The binder covered a surface of strands and loops on a bacterial pyridoxamine 5'-phosphate oxidase family protein, where an exposed strand edge and a hydrophobic patch lay beside loops rich in arginine.

Target sequence: MDLKEYFESHTGTGVLATADAQGNTDAALYSRPHFMEDGTIAFIMNDRLSHRNLQSNPRATYLFIQKGSPREGVRLYLARLREDGDPAVVETLRRHRKPDGDDADKKRFVVYFRIEKTRPLVDPGPGF

Starting 64-residue minibinder: NNSDEAEAAFAGAAEAIPEAAEEYLKKKGITEDEFDRKDMELPLTVTVERNDDGGFSFTVEISA

A model of the two together, with the target as the first chain:
Amino acid sequence: MDLKEYFESHTGTGVLATADAQGNTDAALYSRPHFMEDGTIAFIMNDRLSHRNLQSNPRATYLFIQKGSPREGVRLYLARLREDGDPAVVETLRRHRKPDGDDADKKRFVVYFRIEKTRPLVDPGPGF
Amino acid sequence: NNSDEAEAAFAGAAEAIPEAAEEYLKKKGITEDEFDRKDMELPLTVTVERNDDGGFSFTVEISA
Repeated sequence: MDLKEYFESHTGTGVLATADAQGNTDAALYSRPHFMEDGTIAFIMNDRLSHRNLQSNPRATYLFIQKGSPREGVRLYLARLREDGDPAVVETLRRHRKPDGDDADKKRFVVYFRIEKTRPLVDPGPGF
Repeated sequence: NNSDEAEAAFAGAAEAIPEAAEEYLKKKGITEDEFDRKDMELPLTVTVERNDDGGFSFTVEISA
């Protein structure tokens, strides 16, 4: 499956799950991932709990739930590779280039991930 | 077995989260397209409880 084309042709709700080094979990709604030419994906993150968790635990799971078909979608199992907090890099990646007031004072990071595994959101059927 | 129960819990959460997200975005006047285009992030809490009958109850909260 071509994940870039998949996310370009579907709308839905995305959730990124992270955990700290002790396994305390967190989840947040996130926009769809940015697909990089080298096969990695990126999320633009504020300096909140998701970003802080990733500093000590590189593992994350991204759940995408298709609009109108909540049992359909994908789970991406991710490992953090690197990040970049340079505002110029963040602005190059953003889908929306025009800042508004809420964006002006926020420190942001582009966080890059390797996709380790892709699975359906829900097993399409118990094998009974 | 435990994998079938996990699948059922996952399916329930998969329905509850988009409903809560849609309600929150509507209340704030944010379209889904705007959320995506601005690379927005909204903290999420999902509480899952196993019922006595083997089902699951879900509570979804979104805070900014």

The binder's first strand paired with target Ala27 and Leu29, its first helix lay across target Ile65 and Leu121, and its second helix faced target Arg32 and Arg95. All structures and binding changes were computed, and none was checked by measurement. Each mutant was made from the best design so far and compared with it, and only improvements were carried forward.

The predicted interaction between the target and the Arg37Lys/Asp39Ile/Glu41Asp mutant suffered, and no reliable pose emerged. Binder Asp39, in a loop, had formed a salt bridge with target Arg95, while binder Glu41 had hydrogen-bonded to target Tyr30 and Asn46. Removing one charge and shortening the other side chain plausibly broke these links.

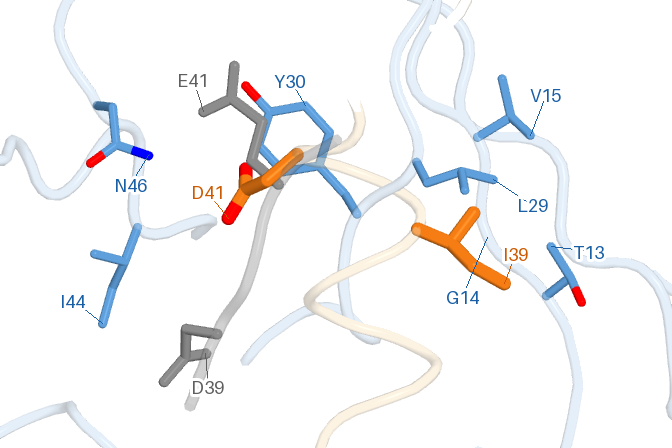
Glu41Asp and Asp39Ile, overlaid on the earlier pose near target Tyr30, Ile44 and Asn46, with old side chains gray, new ones orange and target residues blue. These views use one predicted model apiece and draw its polar contacts as dashes; the text follows the consensus of the predictions, so the two can differ.

Our calculations indicated that Glu7Tyr/Asp36Thr/Lys38Glu was roughly neutral toward complex formation. Binder position 36 lost salt bridges to target Arg32 and Arg95 but settled against target Thr11 and Phe64. The reversed charge at 38 switched partners from target Asp100 to Arg97, so gains may have offset losses.

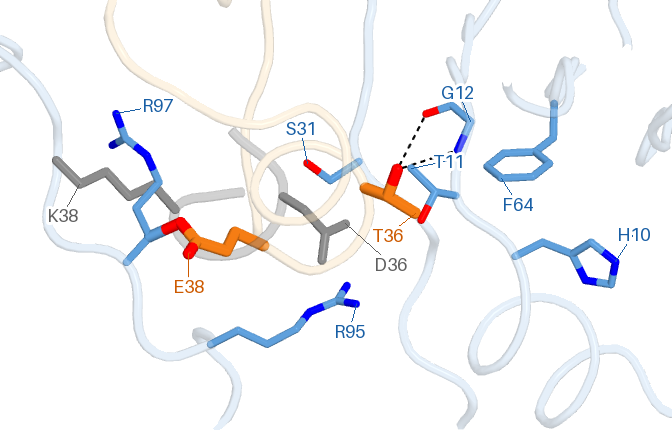
Asp36Thr and Lys38Glu near target Thr11, Phe64, Arg95 and Arg97.

Lys27Ser/Arg37Glu/Lys38Tyr was predicted to be about neutral for binding. Binder position 27 made no lasting contact, Glu37 rested on target His96, and Tyr38 gave up the salt bridge to target Asp100. That bridge seemed dispensable here.

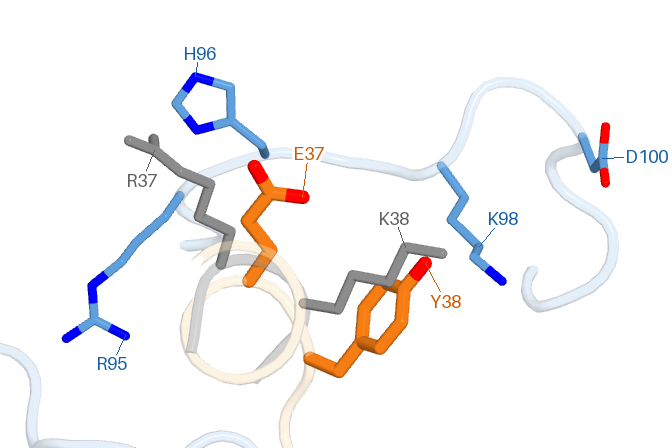
Lys38Tyr and Arg37Glu beside target His96, Lys98 and Asp100.

The Glu15Asp/Met40Ala/Ile62Leu mutant was expected to lose affinity, and its placement was uncertain. The original residues had touched target Pro70, Ser31 and Leu29, respectively. Binder Met40 had bonded through its backbone, which alanine retains, so the old contacts offered no clear explanation.

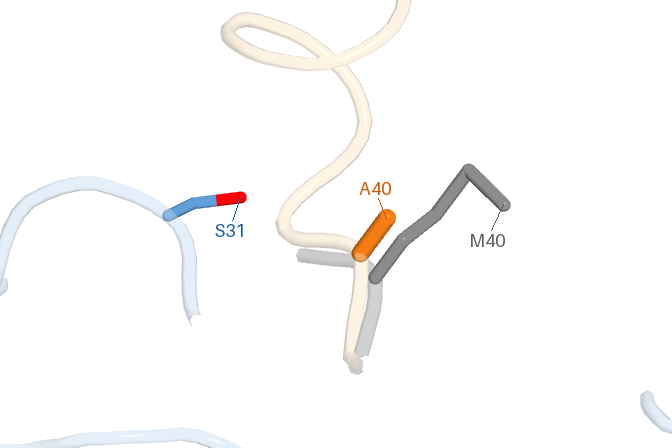
Met40Ala beside target Ser31.

The modelled interaction between the target and the Arg37Trp/Glu41Ile/Leu42Met mutant weakened, leaving no dependable pose. Isoleucine could not reproduce the side-chain hydrogen bonds from binder Glu41 to target Tyr30 and Asn46. Altered packing of binder position 42 against target Leu29, or the bulky tryptophan, may also have mattered.

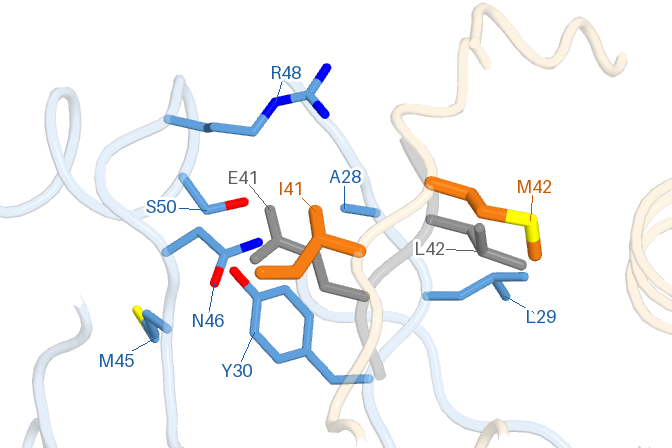
Glu41Ile and Leu42Met near target Leu29, Tyr30 and Asn46.

Calculations indicated that Ala21Asn/Asp36Glu made little difference to complex formation. Binder Asn21 lay against target Leu29, as alanine had. Binder Glu36 kept the salt bridge to target Arg32, though not the one to Arg95, suggesting room for a longer acid.

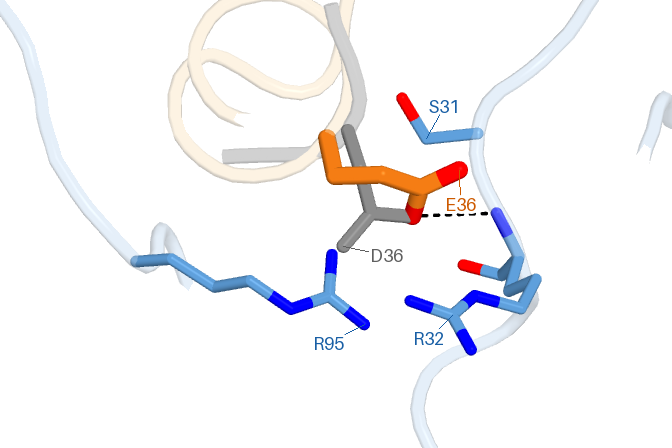
Asp36Glu with target Ser31, Arg32 and Arg95.

Asp4Ile/Ile17Asp/Ile62Phe was predicted to be detrimental to binding, and the mutant could not be placed reliably. Binder Ile17 had sat on the first helix near target Val15, Leu29 and Ile65, probably a poor environment for a charge. The larger binder Phe62 might also have crowded target Leu29.

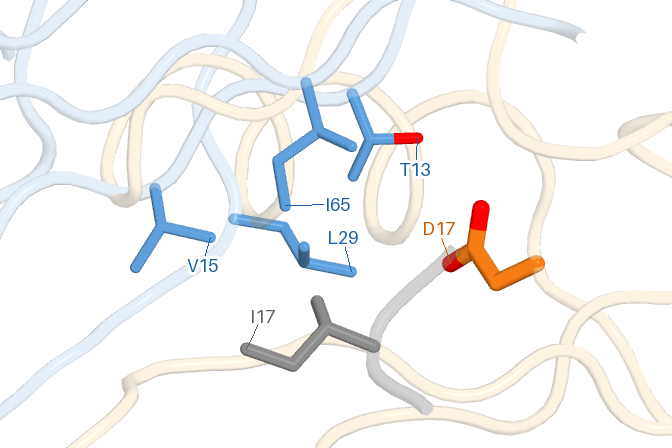
Ile17Asp, overlaid on the earlier pose near target Thr13, Val15, Leu29 and Ile65.

The Glu7Arg/Ala14Val mutant was expected to keep about the affinity of the best design so far. Along the first helix, Arg7 reached target Gly125, and Val14 met target Ile65 and Leu121. Binder Asp36 lost its packing against target Arg95, perhaps offsetting these additions.

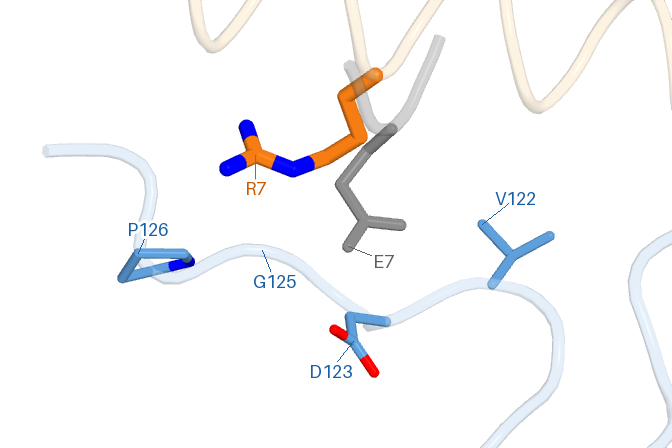
Glu7Arg beside target Val122, Asp123, Gly125 and Pro126.

The computed interaction between the target and the Ala14Trp/Met40Leu/Pro43Glu mutant was essentially unaffected. Binder Trp14 spread over the target patch around Ile65 and Leu121, but binder Leu40 lost the backbone bond to target Ser31. Binder Glu43 paired with target Arg48 while approaching target Asp26, so attraction and repulsion may have cancelled.

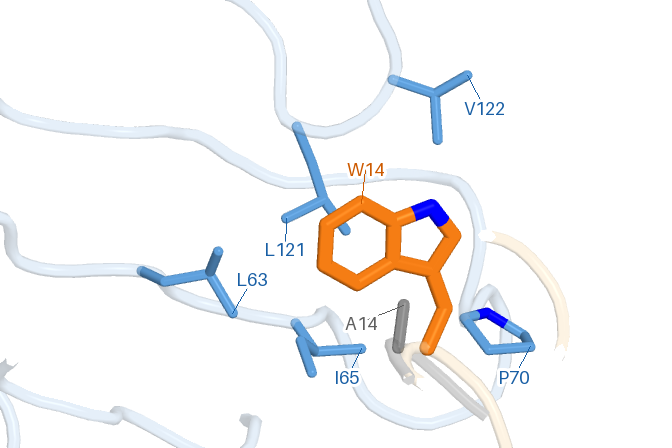
Ala14Trp with target Leu63, Ile65, Pro70, Leu121 and Val122.

Our calculations indicated that Ala11Ile/Asp36Glu favored complex formation, and both substitutions were kept. Binder Ile11 leaned on target Arg75, whereas alanine had only grazed the surface, and binder Glu36 again paired with target Arg32. The earlier neutral result with Glu36 pointed toward the larger hydrophobic side chain at 11, although it was not tested alone.

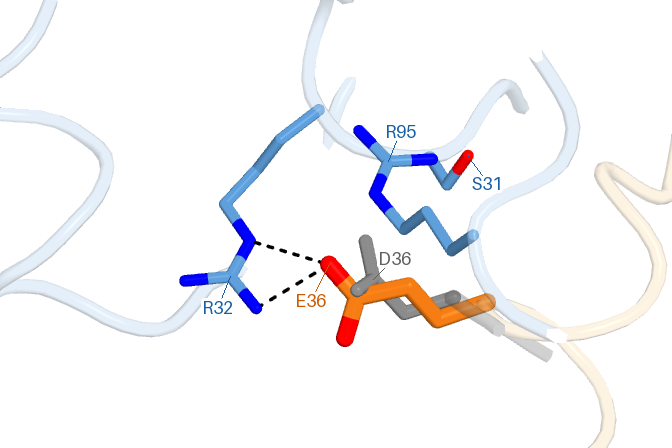
Asp36Glu near target Ser31, Arg32 and Arg95.

Relative to this new best, Ala6Asn/Arg37Tyr/Lys38Glu was predicted to harm binding. Contacts at binder positions 6 and 37 changed little, but Glu38 lost a backbone bond to target Arg108 and approached target Asp103. Repulsion was plausible here, whereas the same glutamate had earlier found a positive partner.

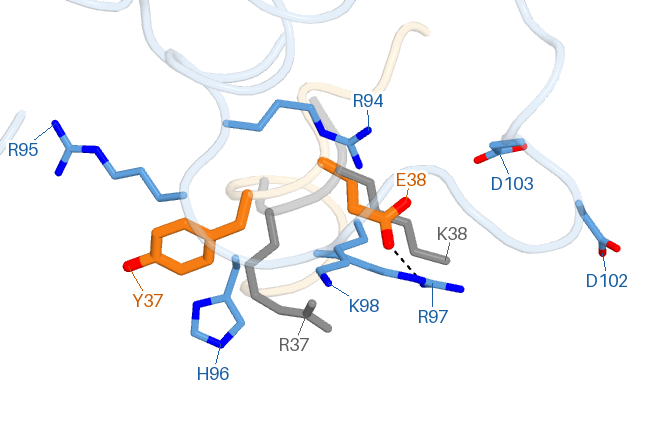
Lys38Glu and Arg37Tyr near target His96, Arg97 and Asp103.

The Ala14Leu/Pro18Glu/Asp39Glu mutant was expected to gain affinity and became the best design so far. Binder Leu14 spanned target Ile65 and Leu121, and binder Glu18 hydrogen-bonded to the backbone of target Gly68. Binder Glu39 kept the bond to target His34 and added one to Ser31. Replacing proline may also have steadied the helix, but the contributions could not be separated.

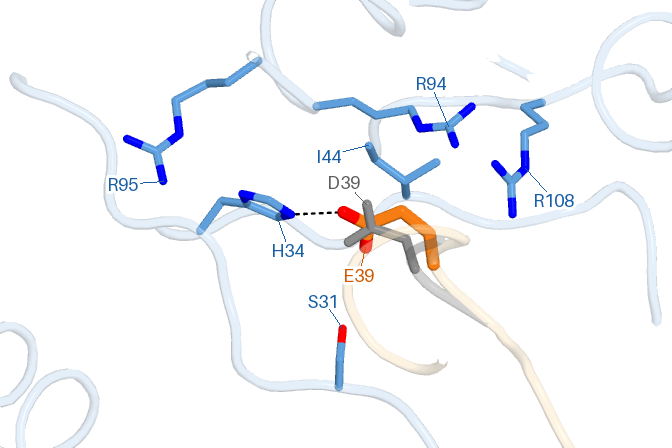
Asp39Glu among target Ser31, His34, Ile44 and Arg95.

The predicted interaction between the target and the Phe10Val/Lys38Trp/Pro43Val mutant suffered severely, with no trustworthy pose. Binder Phe10 had covered target Leu121, Lys38 had paired with target Asp100, and Pro43 had rested on target Arg48. Disturbing these separate regions together may have been too much.

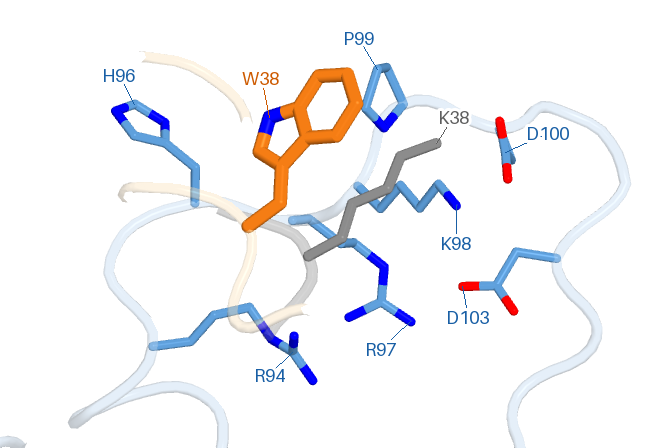
Lys38Trp near target His96, Lys98, Asp100 and Asp103.

Calculations indicated that Glu7Arg/Ala21Asn was about neutral toward complex formation. Binder Arg7 hydrogen-bonded to the backbone of target Asp123, and binder Asn21 to target Thr13. Such bonds compete with water, which may explain their lack of clear benefit.

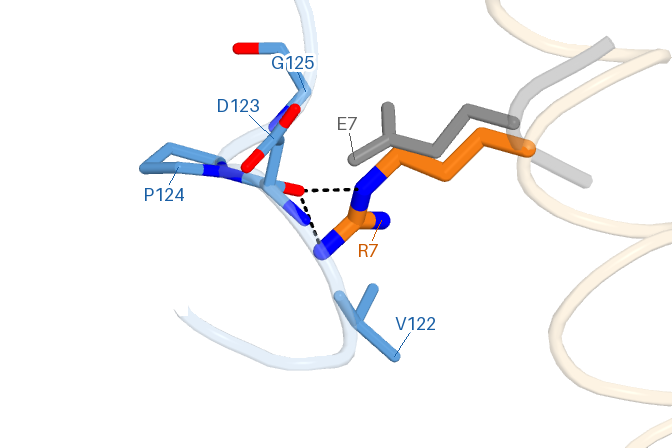
Glu7Arg with target Val122, Asp123 and Pro124.

Glu7Arg/Ala64Asp was predicted to benefit binding, and both substitutions were carried forward. Binder Arg7 again bonded to target Asp123 and lay along target Val122 and Gly125. The binder's terminal Asp64 only brushed target Arg48, losing a backbone bond. Charge attraction there may have helped, but the contacts did not explain the gain.

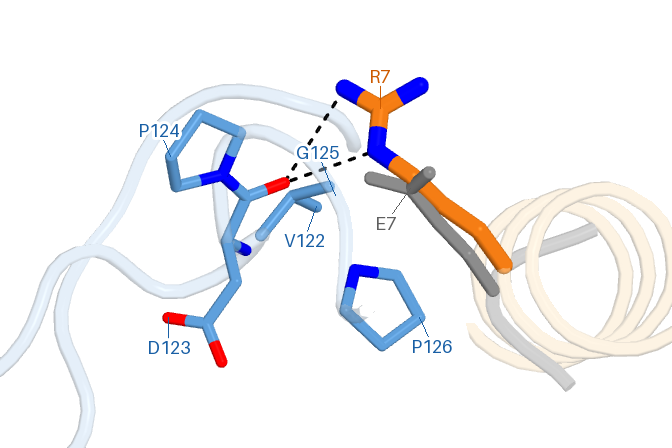
Glu7Arg along the target loop from Val122 to Pro126.

The Asp33Leu/Met40Arg mutant was expected to lose much affinity and had no convincing placement. Binder Asp33 had made no stable contact, while Met40 had skimmed target Leu29, Tyr30 and Ser31. Since leucine had been tolerated at 40, a long, charged side chain may have fitted poorly there.

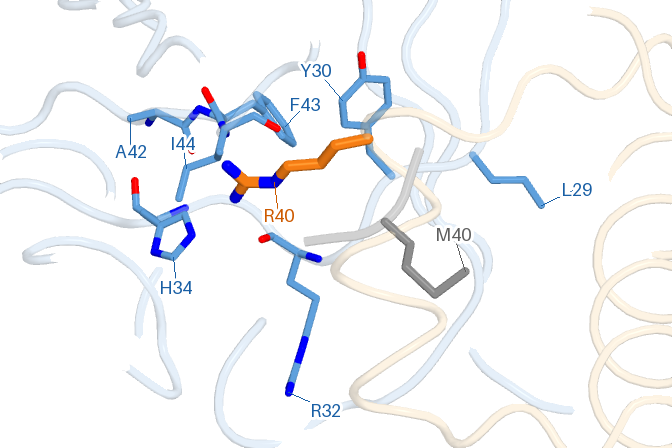
Met40Arg, overlaid on the earlier pose near target Tyr30, Arg32, His34 and Ile44.

The modelled interaction between the target and the Arg7Val/Ile11Val/Lys38Thr mutant deteriorated sharply, and its pose was unresolved. Binder Arg7 and Ile11 had both pressed against target Val122, and binder Lys38 had paired with target Asp100. The shorter replacements perhaps could not reach these partners.

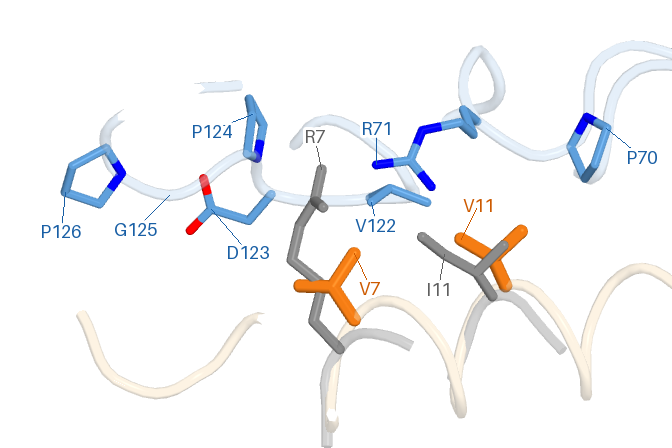
Arg7Val and Ile11Val near target Arg71, Val122 and Asp123.

Our calculations indicated that Glu5Leu/Ala21Asn/Pro43Ser favored complex formation, so all three were retained. Binder Asn21 hydrogen-bonded to target Thr13, while binder Leu5 made no persistent contact and Ser43 eased away from target Arg48. Binder Phe10 and Leu44 gained packing against target Leu121 and Leu29, respectively. Because Asn21 had appeared in neutral mutants, the gain may have reflected a broader settling of the interface.

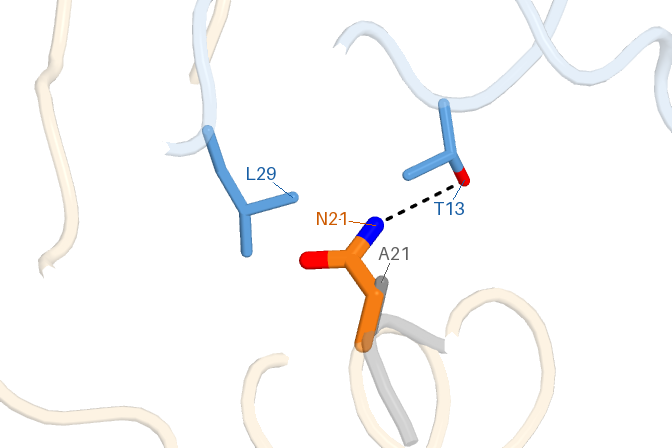
Ala21Asn beside target Thr13 and Leu29.

Leu14Trp/Glu32Tyr/Arg37Lys was predicted to be strongly detrimental to binding. Binder positions 32 and 37 lost their salt bridges to target Lys67 and Asp100. Binder Trp14 still covered the hydrophobic patch, but Phe10 came away from target Leu121 and Val122. Tryptophan had been tolerated earlier, so the lost bridges or crowding in the remodelled helix seemed likelier causes than its size alone.

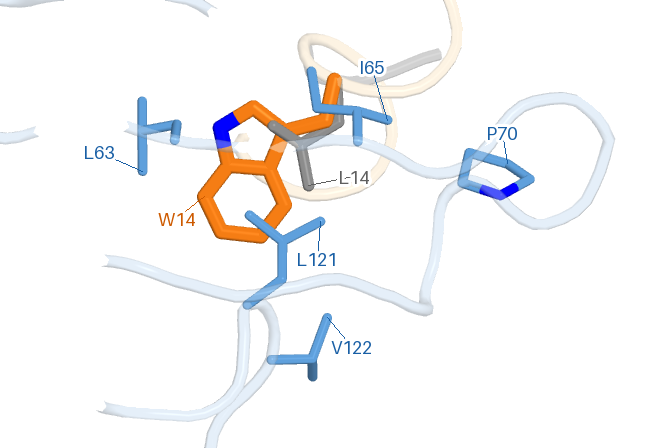
Leu14Trp with target Ile65, Leu121 and Val122.

The best design overall carried Glu5Leu, Glu7Arg, Ala11Ile, Ala14Leu, Pro18Glu, Ala21Asn, Asp36Glu, Asp39Glu, Pro43Ser and Ala64Asp. It was predicted to bind far better than the start, with a confidently modelled interface.

Final sequence: NNSDLARAAFIGALEAIEEANEEYLKKKGITEDEFERKEMELSLTVTVERNDDGGFSFTVEISD

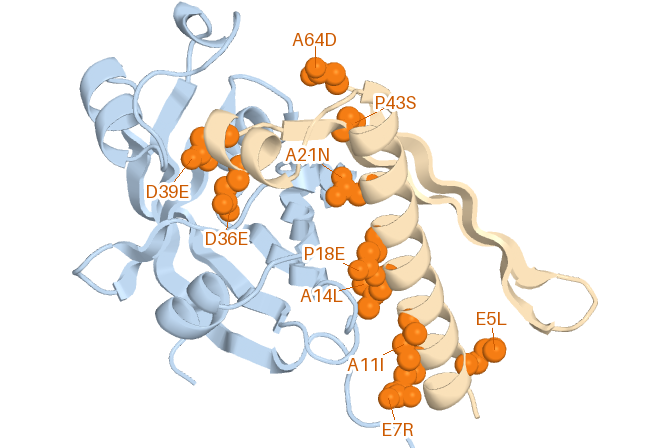
The whole final complex, with the target pale blue, the binder pale orange and side chains that differ from the start as orange spheres.

Taken together, the predictions favored a binder strand whose hydrophobic Leu42 and Leu44 paired with target Leu29 and Ala27, with binder Glu41 reaching target Tyr30 and Asn46 and binder Phe35 and Ile62 covering target Leu29. On the first helix, they favored substantial hydrophobic side chains at 10, 11, 14 and 17 over target Ile65, Leu121 and Val122, bordered by hydrogen-bonding residues at 7, 18 and 21.

Around this core, the favored design placed acids at binder positions 32, 36, 39 and 64 opposite target Lys67, Arg32, Arg95 and Arg48, respectively, and basic residues at 37 and 38 near target Asp100. The predictions disfavored mutants that put charge at binder position 17 or 40, shrank 10 or 11, removed the acid at 32 or 39, or replaced Glu41. Each of those substitutions came with others, so these cautions remained inferences.